Engineer: The target is the tyrosine-protein kinase PtkA from Mycobacteriales: MTDTLVIFDLDGTLTDSAEGIVASFRHALDAVGAPVPDGDLVSMIVGPPMPHTLSRLGLGDRVDEAIAAYRADYTTRGWAMNRVFDGIPELLDDLRTAGVRLAVATSKAEPTAQRILEHFELHEHFEVIAGASPDGTRARKADVVARALELLGDVPERVLMIGDRAHDVEGAAEHGIDTVVVGWGYGREDFAGPDAARPAAHVATVDDLREVLGV

The starting nanobody, numbered sequentially like the target, is: QVQLQESGGGLVQAGDSLRLSCTTSGSTSGIKIVGWFRQAPGEEREFGASITSRGIEAYADSVKGRFTISRDNAKNTVYLQMNSLKAEDTAVYYCAADYEVRFLNRDKYEYWGQGTQVTVSS

Predicted structure:
Amino acid sequence: MTDTLVIFDLDGTLTDSAEGIVASFRHALDAVGAPVPDGDLVSMIVGPPMPHTLSRLGLGDRVDEAIAAYRADYTTRGWAMNRVFDGIPELLDDLRTAGVRLAVATSKAEPTAQRILEHFELHEHFEVIAGASPDGTRARKADVVARALELLGDVPERVLMIGDRAHDVEGAAEHGIDTVVVGWGYGREDFAGPDAARPAAHVATVDDLREVLGV
Amino acid sequence: QVQLQESGGGLVQAGDSLRLSCTTSGSTSGIKIVGWFRQAPGEEREFGASITSRGIEAYADSVKGRFTISRDNAKNTVYLQMNSLKAEDTAVYYCAADYEVRFLNRDKYEYWGQGTQVTVSS
Repeated sequence: MTDTLVIFDLDGTLTDSAEGIVASFRHALDAVGAPVPDGDLVSMIVGPPMPHTLSRLGLGDRVDEAIAAYRADYTTRGWAMNRVFDGIPELLDDLRTAGVRLAVATSKAEPTAQRILEHFELHEHFEVIAGASPDGTRARKADVVARALELLGDVPERVLMIGDRAHDVEGAAEHGIDTVVVGWGYGREDFAGPDAARPAAHVATVDDLREVLGV
Repeated sequence: QVQLQESGGGLVQAGDSLRLSCTTSGSTSGIKIVGWFRQAPGEEREFGASITSRGIEAYADSVKGRFTISRDNAKNTVYLQMNSLKAEDTAVYYCAADYEVRFLNRDKYEYWGQGTQVTVSS
């Protein structure tokens, strides 16, 4: 398996981070005096880059203030309202033992992703932890995947993405990389309908993912 | 060790349905994955669909929504239900099996059947 790379998304795939993201999102909107949108906040906001999400809310000239408030709260409070999905540490151990090379590609800001993975003691499994850039030049999942591959240098012939949202499938596909979508994350509604992104497979549980990955 | 026998191929019209069967024999305990592949004249063999021992299905983009893979463990048989067939589905269809899940390298199964011809006309 040393000729194999598996790239993981972070939010909704390795970590159950929705509570913290929603909390800091609400904080940001309160700070600028804006109402919180109706509906399923988790589905709307967890996965895409937060600056992009806030820019679409009609905040006018308050968008930059909302982004700053979000970041201030998330980097001090929201980031820690987080947990690892059951079975993930054991899965990562077994993949590494099987000789599978591991990387992270997340739309979360790269320094924050690093901090989260260190907090949960998962960082040592991954050769590369790639995330969004602070200056906004790397924000799309496809760009983050490109950074992961660049940092690896010697990319194996067999590469697979593991994610929970449509942008994981779409971003990996720009690089010719298949995606396995996990059912425990936040993207169940992404894959309904005739125009939905089409992953290579859907798995409902970590045990199902183990079978697909051969561990 | 493992022998695979495909059946159910034939000549059909565009829009028709056809069901292929793959029966495994020999050392069948421990098979972790069965896949269907196809090869059109002059082309390389391509992945169509697979199903793991836990029932996890995977499909190539070209067949999603039209083909369904399923299994009957009591009969050691995997089925490929092919609906809304198109002329471009014309190919020899091969069943393949492995003791290891080959999801990351779908073309490298250890055991292969002889193939069954599917021809979709007009």

All structures and binding effects here come from computation rather than measurement.

Give me a call on the binder change Ser53Arg+Phe103Gly: keep, cut, or indifferent?

Analyst: Cut; predicted binding worsens sharply. In the parent, Ser53 in CDR2 hydrogen-bonds to target Glu211, while Phe103 in CDR3 rests against target Leu160, Val180, Ala200, Ala201 and Val212. The variant has no reliable pose. Glycine would leave that hydrophobic patch bare, but this round cannot separate the two changes.

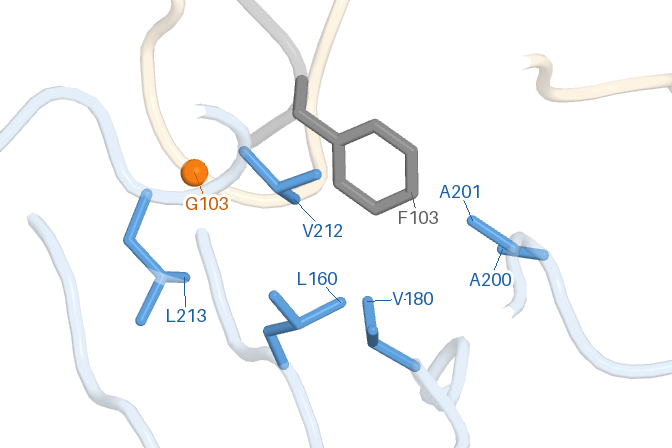
Phe103Gly overlaid on the parent's pose, with the old side chain gray, the new residue orange, and target residues, including Leu160, Val180 and Val212, blue. Here and below, any dashes link polar atoms that lie close in one sampled model; the text follows the consensus of the predictions, so the two can differ.

Engineer: Up, down, or flat: binding after Arg54Asn?

Analyst: Far down, by prediction. Arg54 in CDR2 forms a salt bridge with target Asp208 and a backbone hydrogen bond to target Glu211. The variant cannot be placed confidently; short, neutral asparagine probably serves this acidic helix poorly.

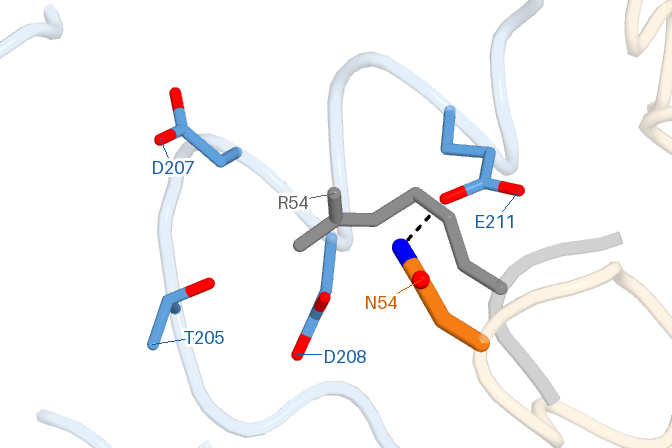
Arg54Asn beside target Thr205, Asp207, Asp208 and Glu211.

Engineer: Does Thr52Pro make this binder stickier to the target?

Analyst: No, it is predicted to be much less sticky. Thr52 lies against target Glu211 and hydrogen-bonds to it. Proline cannot donate a hydrogen bond and may distort CDR2, which could explain why no clear pose emerges.

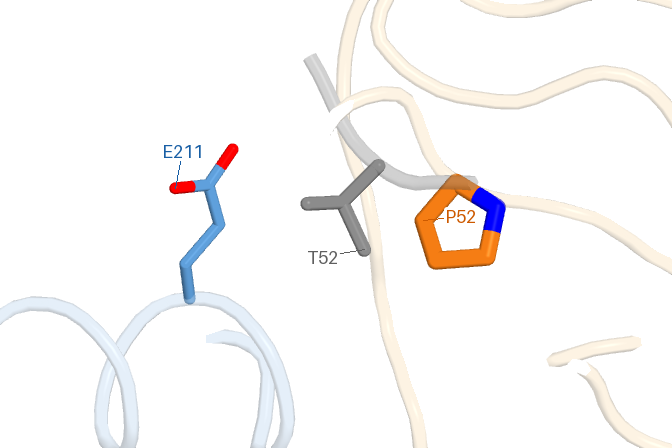
Thr52Pro beside target Glu211.

Engineer: Does the Tyr59Ile variant outperform the parent at binding?

Analyst: No, it is predicted to underperform. Tyr59 in CDR2 only grazes target Ala200, and the variant's placement is uncertain. So light a contact does not explain the loss.

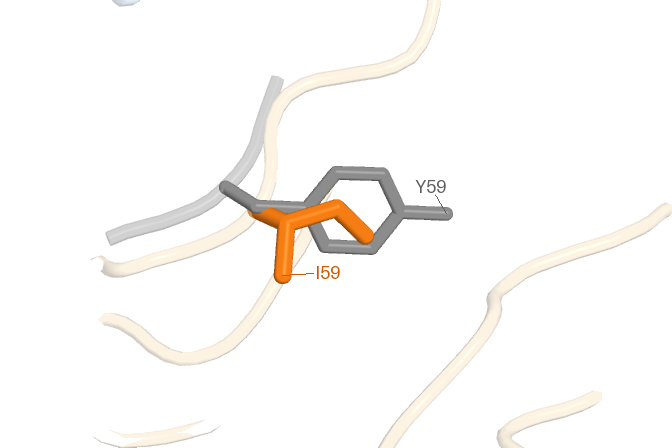
Tyr59Ile, with no target residue near enough to draw.

Engineer: Keep, cut, or indifferent on Glu57Tyr+Tyr59Ile?

Analyst: Cut; computed binding worsens greatly. These CDR2 residues merely brush target Ala201 and Ala200, respectively, and the variant has no dependable pose. Tyr59Ile already hurts alone; Glu57Tyr may add to the damage, but is not tested separately.

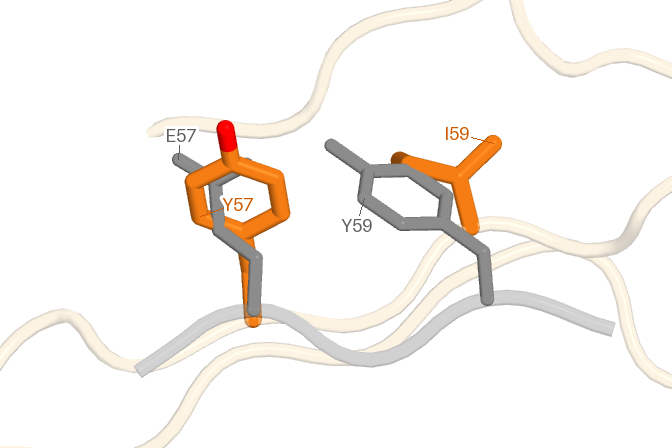
Glu57Tyr+Tyr59Ile, with no target residue near enough to draw.

Engineer: Is binding up, down, or flat after Arg106Lys?

Analyst: Flat, in the prediction, so the parent stays. Arg106 in CDR3 skims target Asp178 and Ala200. Lysine makes a salt bridge with that aspartate, but the cost of shedding water from both charges may cancel the benefit.

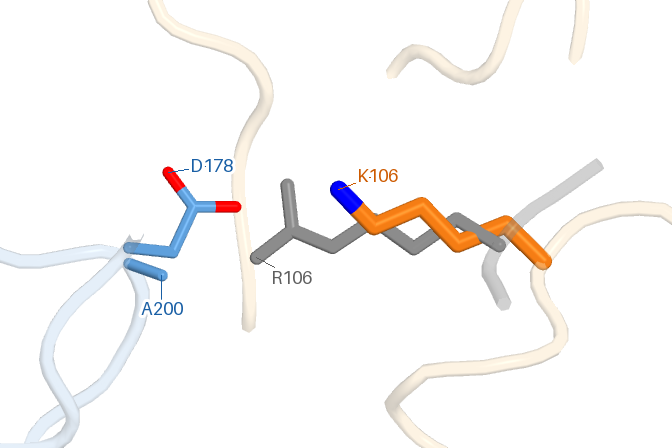
Arg106Lys beside target Asp178 and Ala200.

Engineer: Does Arg106Leu make the binder stickier?

Analyst: Yes, much stickier as modelled, and it becomes the parent. Leucine trades arginine's light contacts for a glancing one with target Arg158, while binder Phe103 leaves target Ala200 and Ala201. Leucine's own contact explains little. Removing a positive charge, which lysine retains, may let CDR3 settle better near that target arginine.

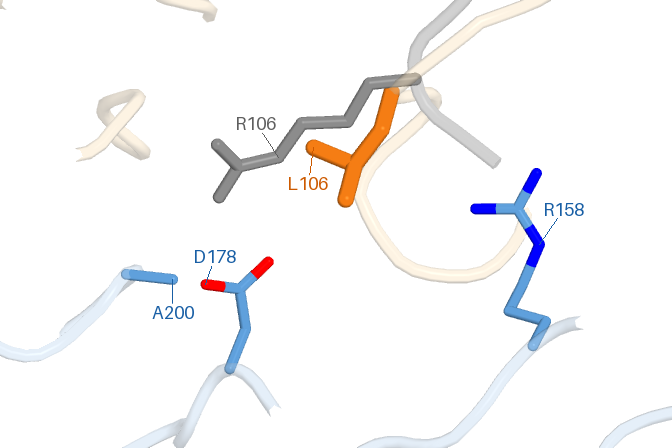
Arg106Leu beside target Arg158, Asp178 and Ala200.

Engineer: Does Phe103Asp outperform this new parent?

Analyst: No, its predicted binding is far weaker. Phe103 now nestles against target Thr4, Leu160 and Leu213, with a hydrogen bond between its backbone and that of target Val212. Aspartate yields no trustworthy pose, probably because a small, charged group suits this largely nonpolar surface badly.

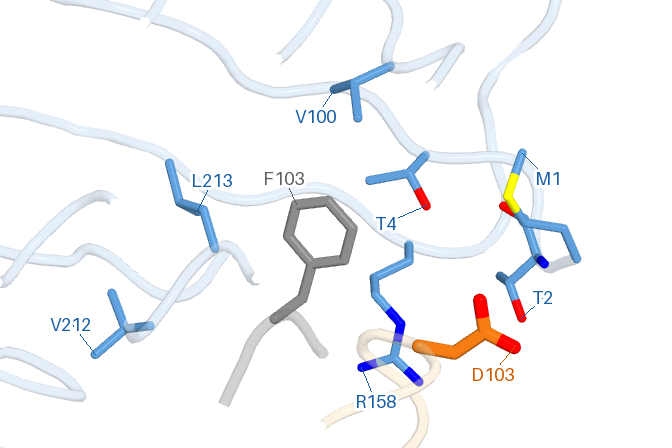
Phe103Asp overlaid on the parent's pose, near target Thr4, Arg158, Val212 and Leu213.

Engineer: Your call on Lys32Tyr: keep, cut, or indifferent?

Analyst: Cut; expected binding falls steeply. Lys32 in CDR1 has no consistent target contact, and the variant's position is unresolved. The contacts leave this loss unexplained.

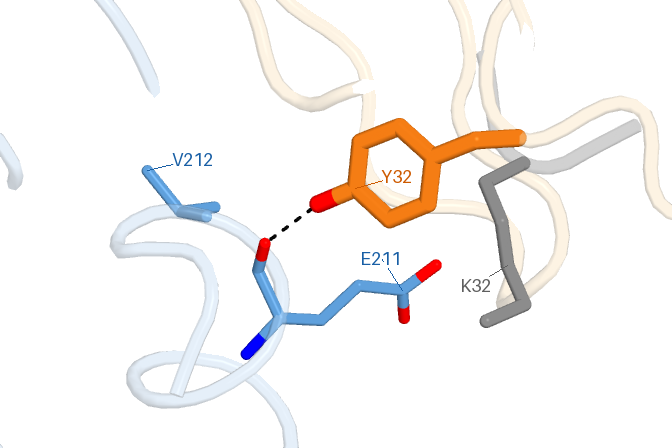
Lys32Tyr with target Glu211 and Val212.

Engineer: Up, down, or flat after Val101Arg?

Analyst: Predicted binding is far down. Val101 in CDR3 sits against target Glu211 and Val212. Arginine keeps only the glutamate contact and gains no salt bridge. A compact hydrophobic side chain seems to fit here better than a long, charged one, even beside an acid.

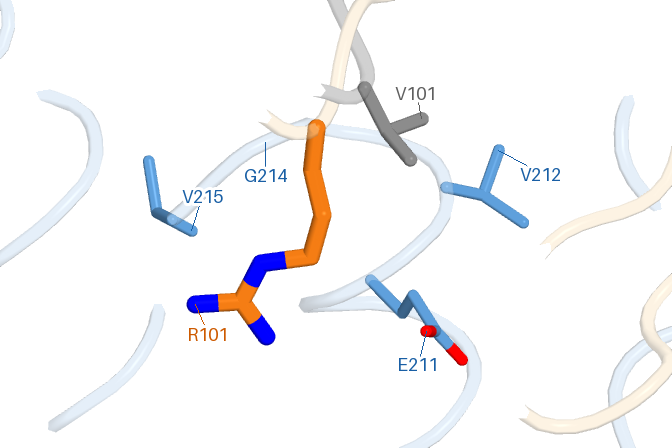
Val101Arg beside target Glu211, Val212, Gly214 and Val215.

Engineer: Is the binder stickier with Ser53Ile?

Analyst: No, about equally sticky by prediction, so the parent stays. Serine's hydrogen bond to target Glu211 gives way to a faint touch, while binder Leu104 gains contact with target Val180. Either that bond matters little or the new packing offsets its loss.

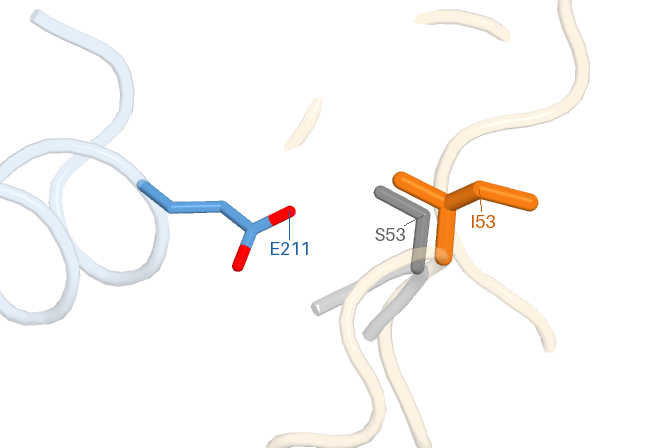
Ser53Ile beside target Glu211.

Engineer: Does Ser53Arg+Ala58Ile outperform the parent?

Analyst: Yes, it is predicted to bind better, and both changes carry forward. Arg53 only grazes target Glu211, giving up serine's hydrogen bond. Ile58, also in CDR2, keeps alanine's light contacts with target Ala200 and Ala201 and just reaches target Val212. Binder Arg54 loses a salt bridge it makes to target Glu211 in the parent. Extra hydrophobic reach or charge attraction could help, but neither change can take the credit alone.

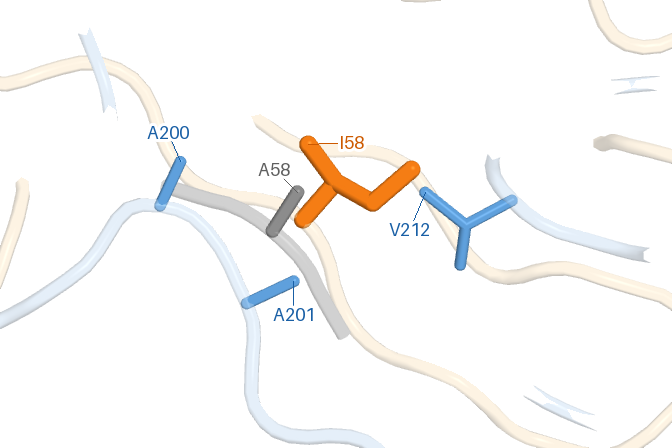
Ala58Ile beside target Ala200, Ala201 and Val212.

Engineer: Keep, cut, or indifferent on Arg54Tyr?

Analyst: Cut; modelled binding worsens severely. Arg54 lies along target Asp207 and Glu211, retaining its backbone hydrogen bond to the latter and its salt bridge with target Asp208. Tyrosine gives no convincing pose. With both a small and a large neutral replacement faring badly, positive charge looks important.

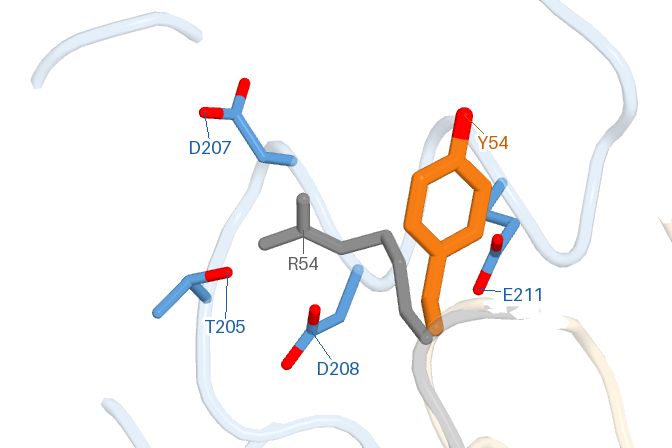
Arg54Tyr overlaid on the parent's pose, near target Thr205, Asp207, Asp208 and Glu211.

Engineer: Up, down, or flat: binding after Tyr59Ile on the current parent?

Analyst: Down again, as computed. Both residues make a backbone-to-backbone hydrogen bond with target Ala200. In the variant, target Glu211 even gains a salt bridge from binder Arg54 and packing from binder Ile56. Those contacts do not explain the decline; perhaps tyrosine supports the nanobody's own structure.

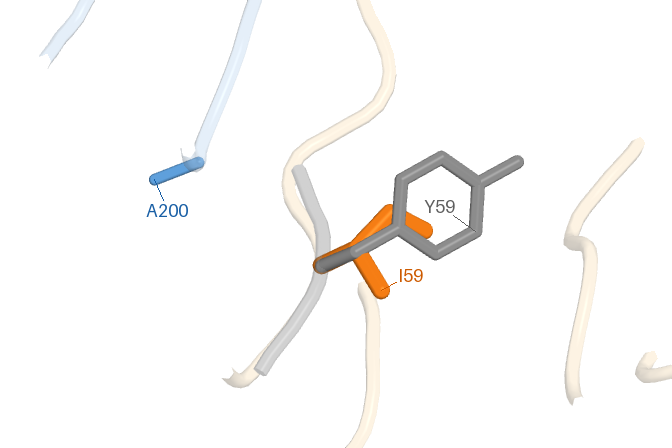
Tyr59Ile beside target Ala200.

Engineer: Does Ile33Glu make the binder stickier?

Analyst: Yes, it is predicted to be stickier and becomes the parent. Neither residue at this CDR1 position touches the target consistently. However, binder Ile58 now packs against target Val212, and binder Leu104 against target Leu213, suggesting an indirect effect on how the loops sit.

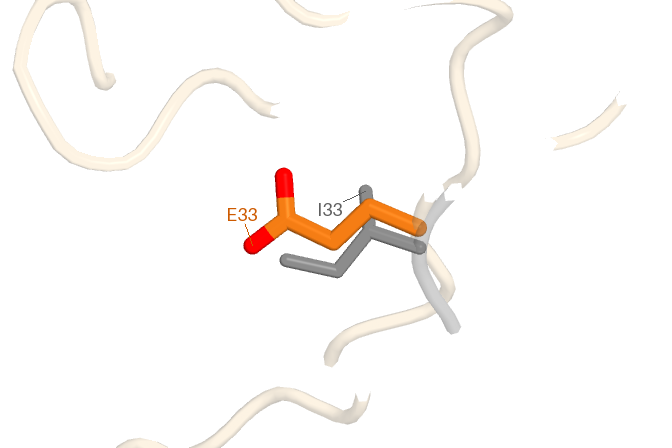
Ile33Glu, with no target residue near enough to draw.

Engineer: Does Thr52His outperform that parent?

Analyst: No, it underperforms badly in the prediction. Thr52 still touches and hydrogen-bonds to target Glu211, whereas the variant cannot be placed reliably. Histidine can form hydrogen bonds, but its ring may be too bulky. Together with proline's result, this suggests a need for a small donor.

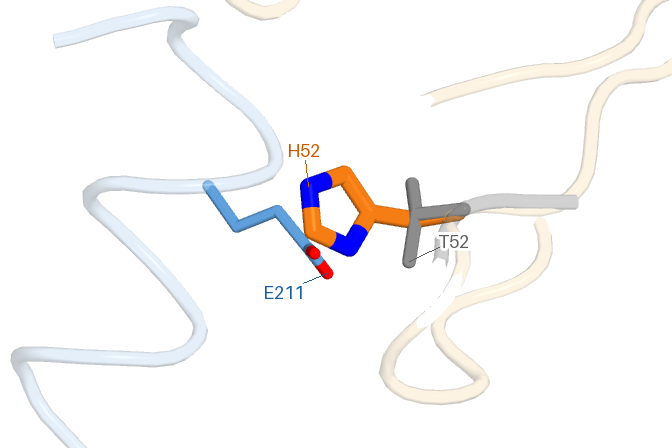
Thr52His overlaid on the parent's pose, beside target Glu211.

Engineer: Which design is best overall?

Analyst: The one carrying Ile33Glu+Ser53Arg+Ala58Ile+Arg106Leu, with a confidently modelled interface and far better predicted binding than the start: QVQLQESGGGLVQAGDSLRLSCTTSGSTSGIKEVGWFRQAPGEEREFGASITRRGIEIYADSVKGRFTISRDNAKNTVYLQMNSLKAEDTAVYYCAADYEVRFLNLDKYEYWGQGTQVTVSS

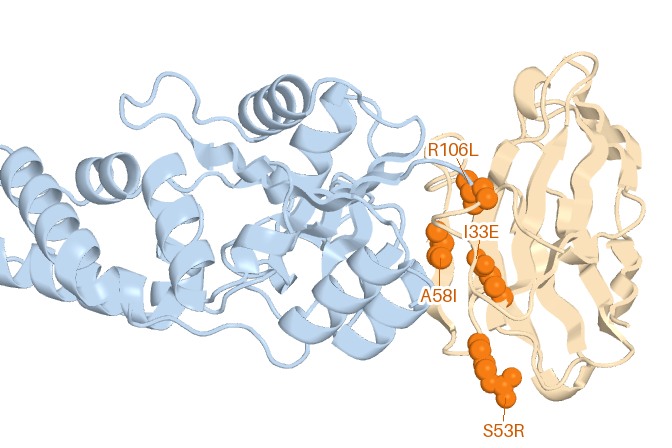
The final complex, with the target pale blue, the binder pale orange, and side chains that differ from the start as orange spheres.

Engineer: What does this target want from a binder?

Analyst: The predictions favor a polar grip on its acidic helix alongside hydrophobic packing. The grip comes from a small hydrogen-bond donor, binder Thr52, at target Glu211, and a long, positive side chain, binder Arg54, at target Asp208.

For packing, they favor the binder's compact Val101 against target Val212 and aromatic Phe103 against target Leu160 and Val212. Binder Ile56 and Leu104 extend that packing, and framework Lys64 pairs with target Asp178, though none of those three is varied.

Around this core, they favor binder Leu106 over a positive residue, Glu33 over isoleucine, and Arg53 with Ile58 as a pair. They also favor keeping binder Lys32 and Tyr59 despite their sparse contacts. Avoid proline or bulk at binder position 52, neutral residues at 54, charge at 101 or 103, and the assumption that an added salt bridge means better predicted binding.